Sequence changes in a minibinder against arsenate reductase

The target is arsenate reductase from Moraxella atlantae.

Target sequence: MAAYQVYGIKNCTTVKNALAQLDASGANYEFTDFKKAGVDENLLRDWIAQAGLAKILNKNSLTWRRLSHDEQASADTLDGAVALMTAKPNLIKRPILQYTDGLIVGFDKAAYQQLV

Starting binder: PPSFFDIVFNSPQLRILIRILLRISRRAERELRRERRRRRRRRRSRGARGLRRIIRILHRILDIIDERFIP

The two are predicted to dock like this:
């Protein structure tokens, strides 16, 4: 198993830039594309427990802005938020980099540079 | 230098385009609801099918922008 597990959407420019930085540093990673593999609900719940829903749920997305008021309100519960993000992966902040000692949500260049 | 996301997401041109696309999509959805009310006994009319196709295209464009540029 690779030292770093990276999750996101392959066509996303920010994800591509994150992977390019890992490639340049020689980091040992595996990439999982939400659009191909789907969203692992248990893993998503674990990310929310670690980082908080506010960091994981992508309220900047057009997908969020297009939701009805009732759909947005369903995200007020953990189960509702997970159901939305599982059905609509654009609602998940990306990339997510998971490793033994932590979780990095979004592409933080400085944090990525400190990885071994 | 600012990230590609910072440049693209904060671009005045992209923000204007997104705003226009959202407005057109909402107008099309409203018009579809009005068309459905006027033609309650007809499930499939030529006007409603055309409007649904336009809405699907607009939603696909919005999904592509979202997927590619809004992490």
């Amino acid at each position: 198993m690779a030292a770093y597990q990276v999750y996101g959407i392959k066509n996303c420019t920010t994800v591509k830039n994150a992977l390019a930085q890992l490639d340049a540093s020689g980091a040992n990673y595996e990439f999982t594309d939400f659009k191909k593999a789907g969203v692992d609900e248990n893993l998503l719940r674990d990310w929310i427990a670690q980082a908080g829903l506010a960091k994981i749920l992508n309220k900047n997305s057009l997908t969020w802005r297009r939701l009805s008021h009732d759909e947005q309100a369903s995200a007020d519960t953990l189960d509702g938020a997970v159901a939305l993000m599982t059905a609509k992966p654009n609602l998940i902040k990306r990339p997510i980099l998971q490793y033994t000692d932590g979780l990095i949500v979004g592409f933080d260049k400085a944090a990525y540079q400190q990885l071994v | 230098p600012p990230s590609f996301f910072d440049i693209v997401f904060n671009s005045p041109q992209l923000r204007i385009l997104i705003r226009i696309l959202l407005r057109i999509s909402r107008r099309a959805e409203r018009e579809l609801r009005r068309e459905r009310r006027r033609r309650r006994r007809r499930r499939r009319s030529r006007g409603a099918r055309g409007l649904r196709r336009i809405i699907r295209i607009l939603h696909r464009i919005l999904d592509i922008i979202d997927e590619r540029f809004i992490p």

Nothing here was measured: all structures and effects on binding are computational predictions.

(1) The substitutions L62V and F69R are predicted to weaken binding sharply. In the starting design, our first template, binder L62 on the second helix lies against target R66, while F69 only grazes target T13. The mutant cannot be placed reliably on the target, so we cannot tell whether the shorter side chain or the added charge is responsible.

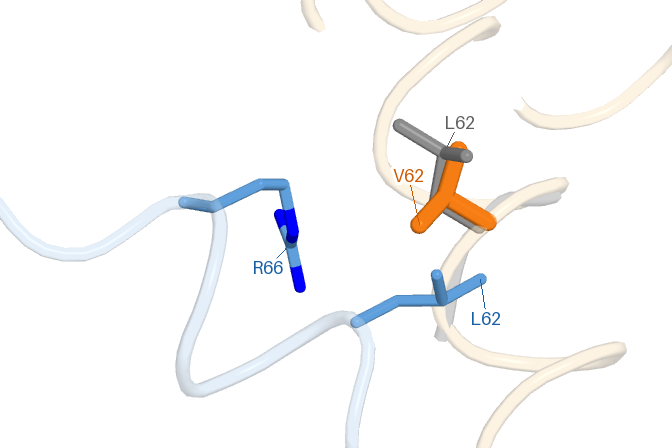
L62V near target L62 and R66, with the old side chain gray, the new one orange and target residues blue. Dashes in these pictures mark polar contacts in a single prediction; only those that persist from model to model count as bonds in the text.

(2) With D6N and E67D, computed binding goes up. Binder position 6, in the N-terminal loop, makes no lasting contact either way. At the end of the second helix, D67 keeps the glutamate's packing against target I9 and its backbone hydrogen bond to R94, and adds a salt bridge to target K35 and a hydrogen bond to N90. The shorter side chain probably positions the carboxylate better, although it is not tested alone. This mutant becomes the template.

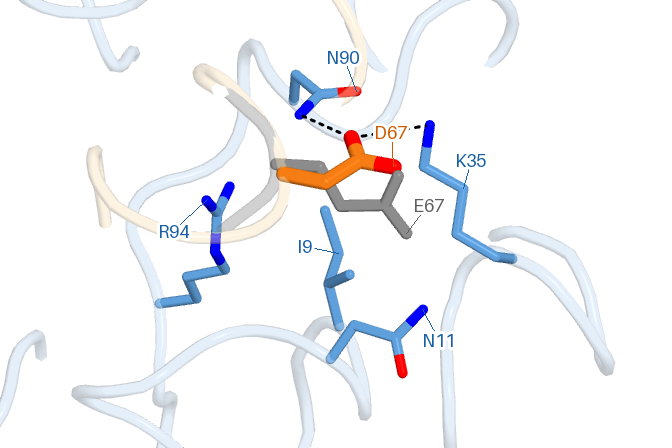
E67D among target I9, K35, N90 and R94.

(3) Combining V8Y, Q13E and P71S leaves predicted binding essentially unchanged. Binder positions 8 and 13 stay clear of the target. The C-terminal P71 rests on target T14 and R94 and hydrogen-bonds to N58 through its backbone. Serine preserves these contacts and adds hydrogen bonds to T14 and the R94 backbone, without evident benefit. The template is kept.

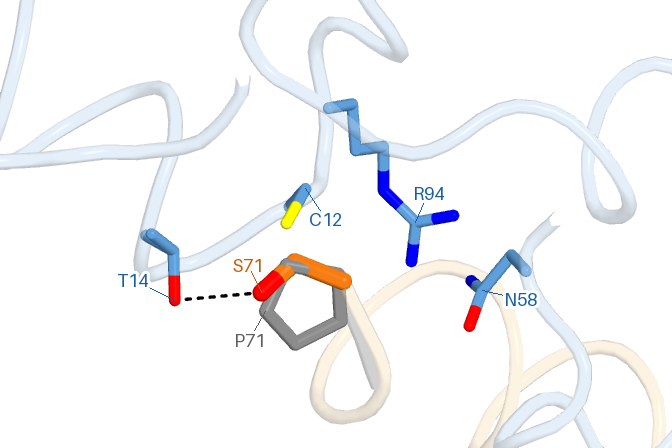
P71S beside target T14, N58 and R94.

(4) Computed binding falls steeply for D66I, D67V and R68K. In the template, binder D66 hydrogen-bonds to the backbone of target L62 and T63 and to the T63 side chain, while D67 pairs with target K35. The backbone of binder R68 bonds to target T13. Hydrocarbon side chains cannot replace the aspartates' polar bonds, which may explain why no dependable complex is obtained.

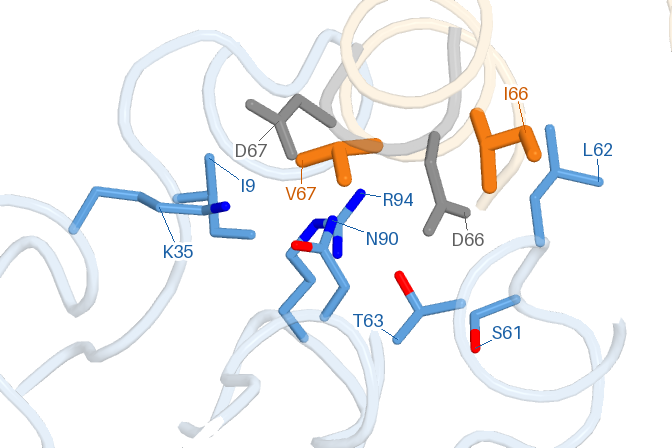
D66I and D67V laid onto the template's pose, near target K35, L62, T63 and N90.

(5) The mutant carrying F5N, D66A and D67N is predicted to bind more weakly. Binder A66 still touches target L62 but loses the side-chain hydrogen bonds of D66. Binder N67 keeps the bond to target N90 but, being neutral, gives up the K35 salt bridge. Binder F5 had only brushed target T13, so the missing carboxylates are the likelier cause.

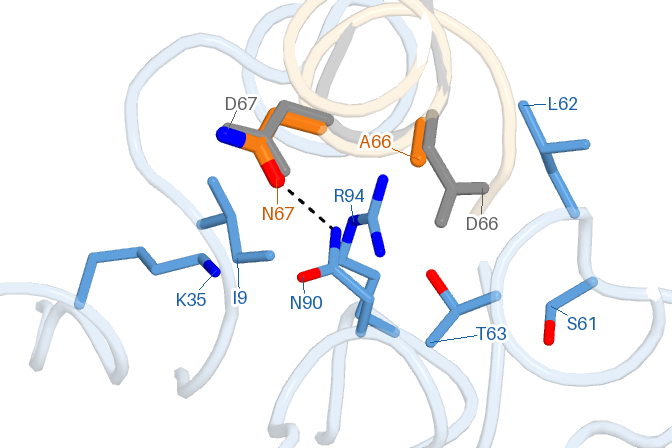
D66A and D67N with target K35, L62, T63 and N90.

(6) Introducing D66I, D67F and R68Y causes a large drop in computed binding. No reliable pose remains. As in mutant 4, nonpolar groups replace the aspartates that bonded to target T63, K35 and N90. Their greater bulk apparently cannot compensate in a site that calls for hydrogen-bond acceptors and negative charge.

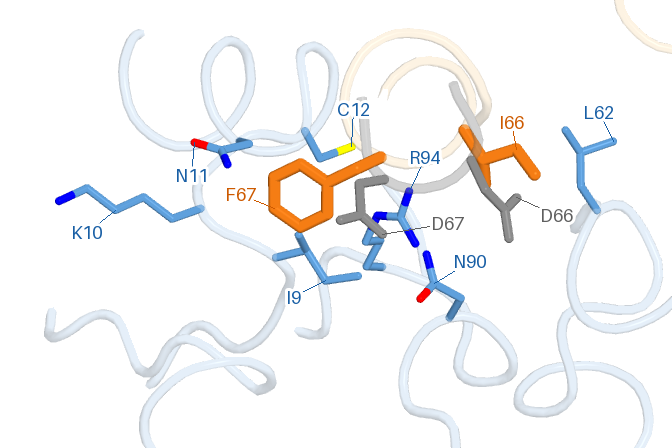
D66I and D67F laid onto the template's pose, near target I9, L62, N90 and R94.

(7) F5L, L62I and D63N together make little difference to predicted binding. Binder L5 grazes target T13 as the phenylalanine did. Binder I62 keeps contact with target L62 but loses target R66, and N63 trades a salt bridge with that arginine for a glancing touch. The salt bridge thus seems dispensable here. The template stays.

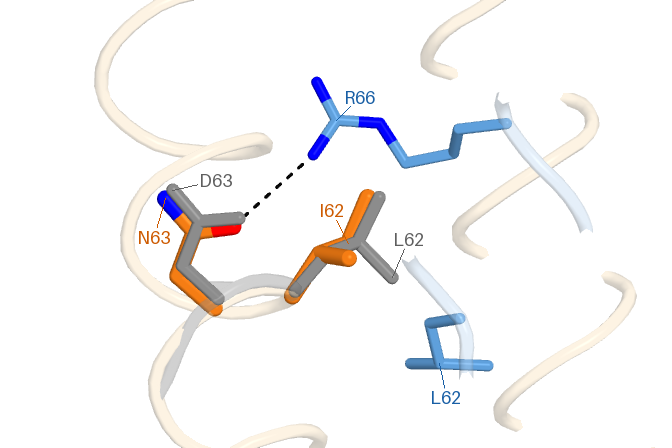
L62I and D63N facing target L62 and R66.

(8) Computed binding holds level with R34A, R68K and P71S, and none is carried forward. Binder position 34, on the first helix, is outside the interface, and S71 behaves as before. Binder position 68 bonds to target T13 through its backbone, so lysine serves as well as arginine. This points to the aspartate substitutions as the trouble in mutant 4.

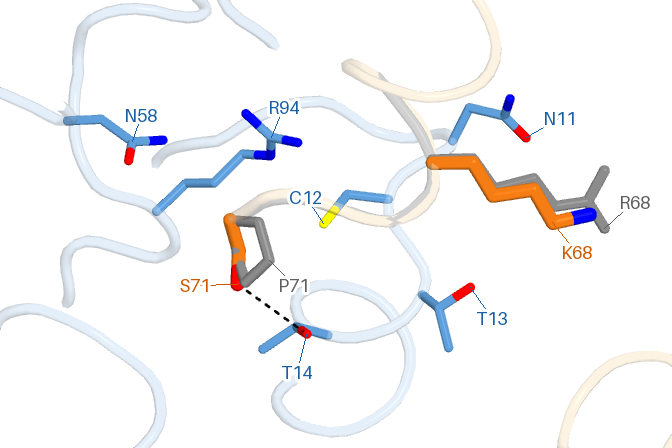
P71S and R68K near target T13, T14, N58 and R94.

(9) The pair H59N and P71S has no appreciable effect on predicted binding. On the binder's second helix, H59 both touches and hydrogen-bonds to target R66; the smaller asparagine retains just the hydrogen bond. Binder S71 again adds bonds to target T14 and R94 without a net gain, and the template is unchanged.

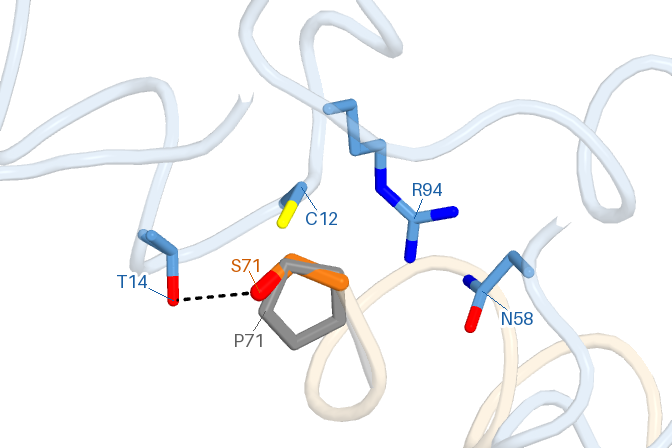
P71S with target T14, N58 and R94.

(10) F5Q, L62K and I65T are predicted to weaken binding greatly. Binder F5 is peripheral, but binder L62 and I65 form a hydrophobic patch against target L62. Making both polar probably spoils that patch, and the lysine brings positive charge near target R66. These remain inferences, since the mutant has no trustworthy pose.

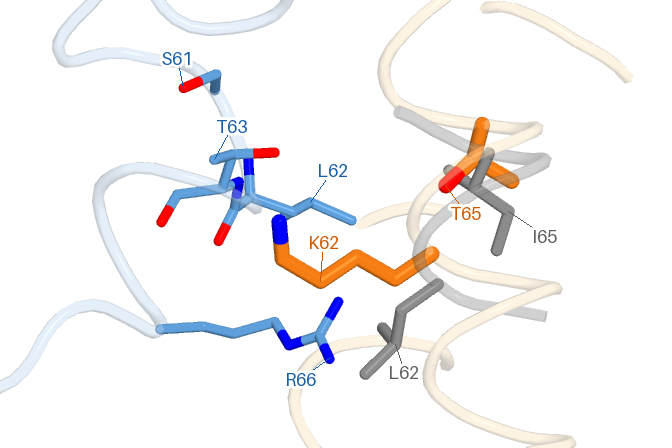
L62K and I65T laid onto the template's pose, beside target L62 and R66.

(11) With L62F and I70E, computed binding goes down. Binder F62 keeps both of the leucine's partners, target L62 and R66. In the binder's tail, E70 retains backbone bonds to target N58 and R94 but loses the isoleucine's packing on target N60 and L62. Binder P71 also loses its bond to N58. A charged group is probably a poor cover for the target's leucine.

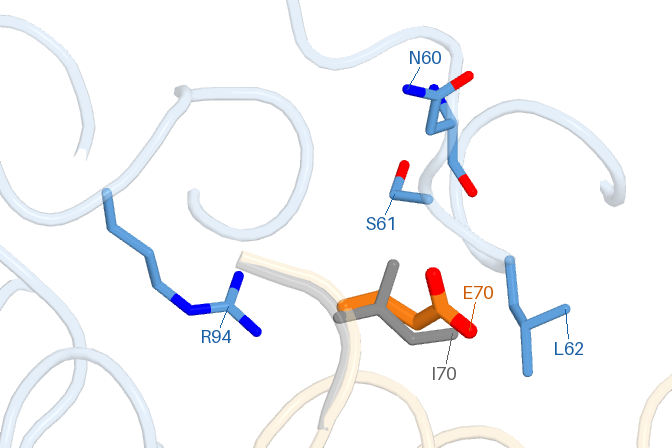
I70E near target N60, L62 and R94.

(12) A large loss of binding is predicted for L62V, D66Y and P71Y. The model finds no convincing complex. Tyrosine may be too bulky for the place binder D66 occupies among target S61, L62 and N90. However, L62V also appeared in mutant 1, and the terminal proline is replaced too, so the causes cannot be separated.

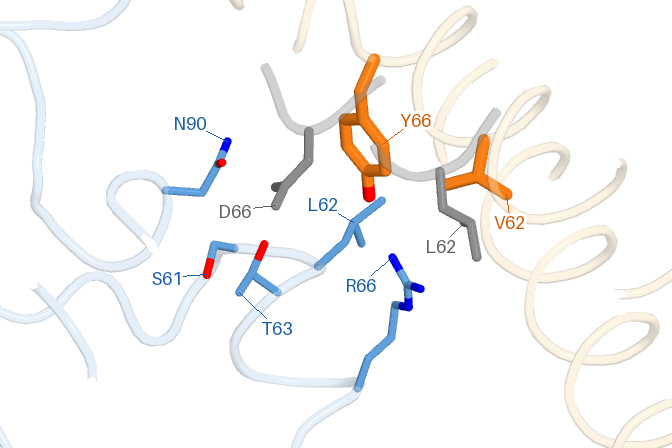
D66Y and L62V laid onto the template's pose, near target S61, L62, R66 and N90.

(13) L22H, I65M and P71Y lower computed binding. On the binder's first helix, H22 keeps contact with target R65 but loses R66, while binder M65 no longer holds against target L62. Binder Y71 leaves the proline's site by target T14 and R94 and merely skims N60, and binder I70 loses contact with N58 and N60. Since serine fits at position 71, the large ring may be displacing the tail.

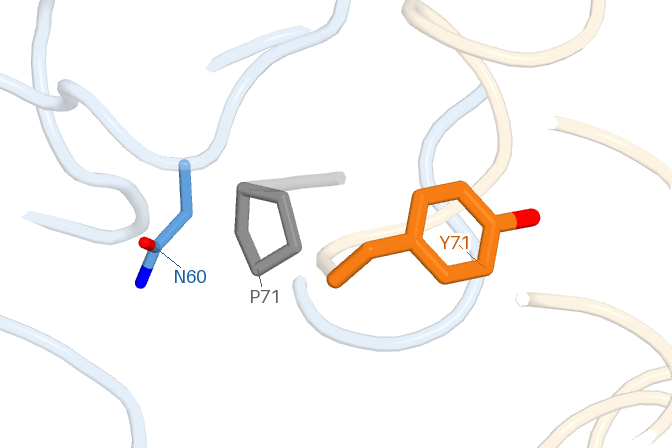
P71Y by target N60, with the old binder laid onto the new pose.

(14) P12R, R44P and I57V are predicted to strengthen binding. These binder positions lie in the first helix, the connecting loop and the second helix, respectively, and none contacts the target steadily before or after. Binder L22 even loses its contact with target R65. The contacts do not explain the gain, though an effect on the binder's own fold is possible. This is the new template.

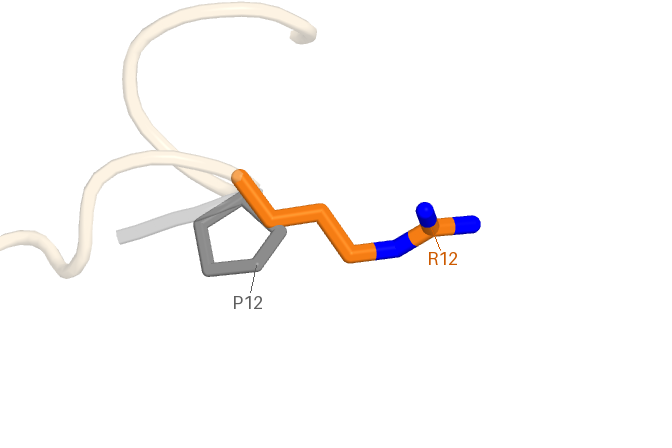
P12R, with no target residue close enough to be drawn.

(15) Computed binding declines with L22T, H59Y and D67Q. Binder T22 loses the leucine's contact with target R66, and Y59 touches that arginine without the histidine's hydrogen bond. The D63 salt bridge to it also disappears. Binder Q67 rests on target I9 and K35 but forms neither the K35 salt bridge nor the N90 hydrogen bond. As in mutant 5, losing the charge at position 67 plausibly contributes.

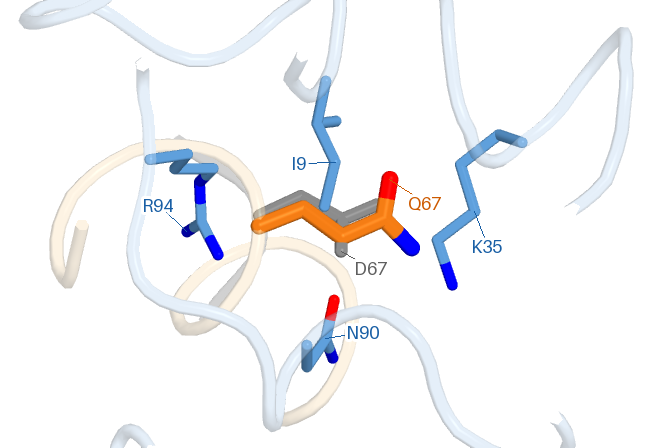
D67Q among target I9, K35, N90 and R94.

(16) For P1D, S25H and H59N, computed binding goes up. Binder D1 stays off the target. On the binder's first helix, H25 reaches target R66, which serine did not, while L22 shifts from R66 to R65. Binder N59 hydrogen-bonds to R66 through both side chain and backbone. H59N brought no gain in mutant 9, so the new histidine contact may matter, alone or together with N59. The mutant is adopted.

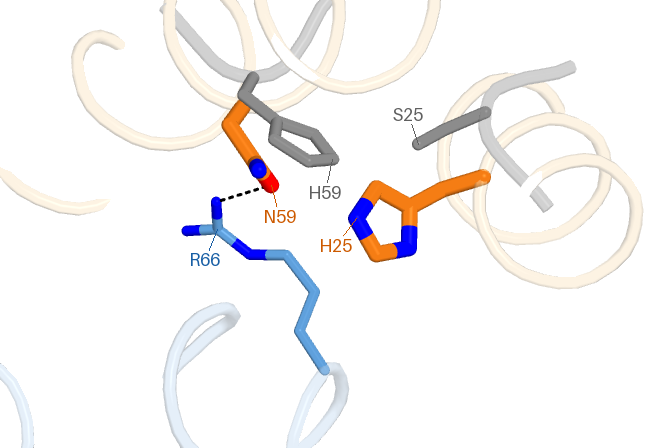
H59N and S25H around target R66.

Mutant 16 is the best design, with a confidently modelled interface and much stronger predicted binding than the start. It carries P1D, D6N, P12R, S25H, R44P, I57V, H59N and E67D.

Final binder: DPSFFNIVFNSRQLRILIRILLRIHRRAERELRRERRRRRRRRPSRGARGLRRIIRVLNRILDIIDDRFIP

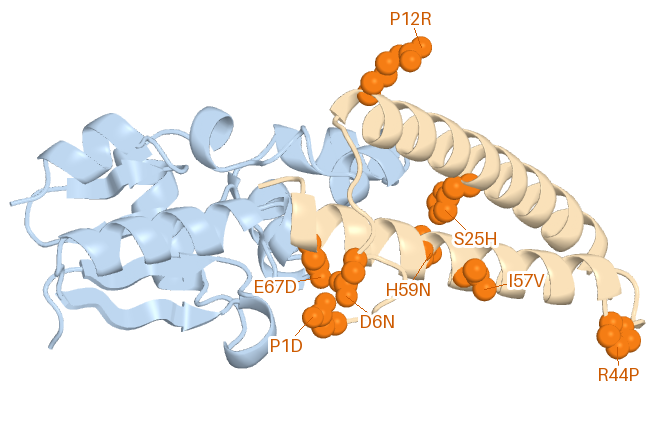
The final complex, with the target pale blue, the binder pale orange and side chains that differ from the start as orange spheres.

The predictions favor an interface centered on the end of the binder's second helix and its tail. Aspartate suits binder position 66, accepting hydrogen bonds from target L62 and T63, and position 67, reaching target K35 and N90. Target L62 is best covered by aliphatic side chains, here binder I18, L62, I65 and I70. Target R66 is well served by binder H25 and N59, while its salt bridge to D63 appears optional. Binder position 68 works through its backbone and accepts arginine or lysine; position 71 accepts proline or serine.

The models argue against neutral or hydrophobic replacements for D66 and D67, polar or charged groups facing target L62, valine at binder position 62, and a bulky ring at the C-terminus. Because every mutant combines substitutions, these preferences are inferred from recurring patterns and contacts.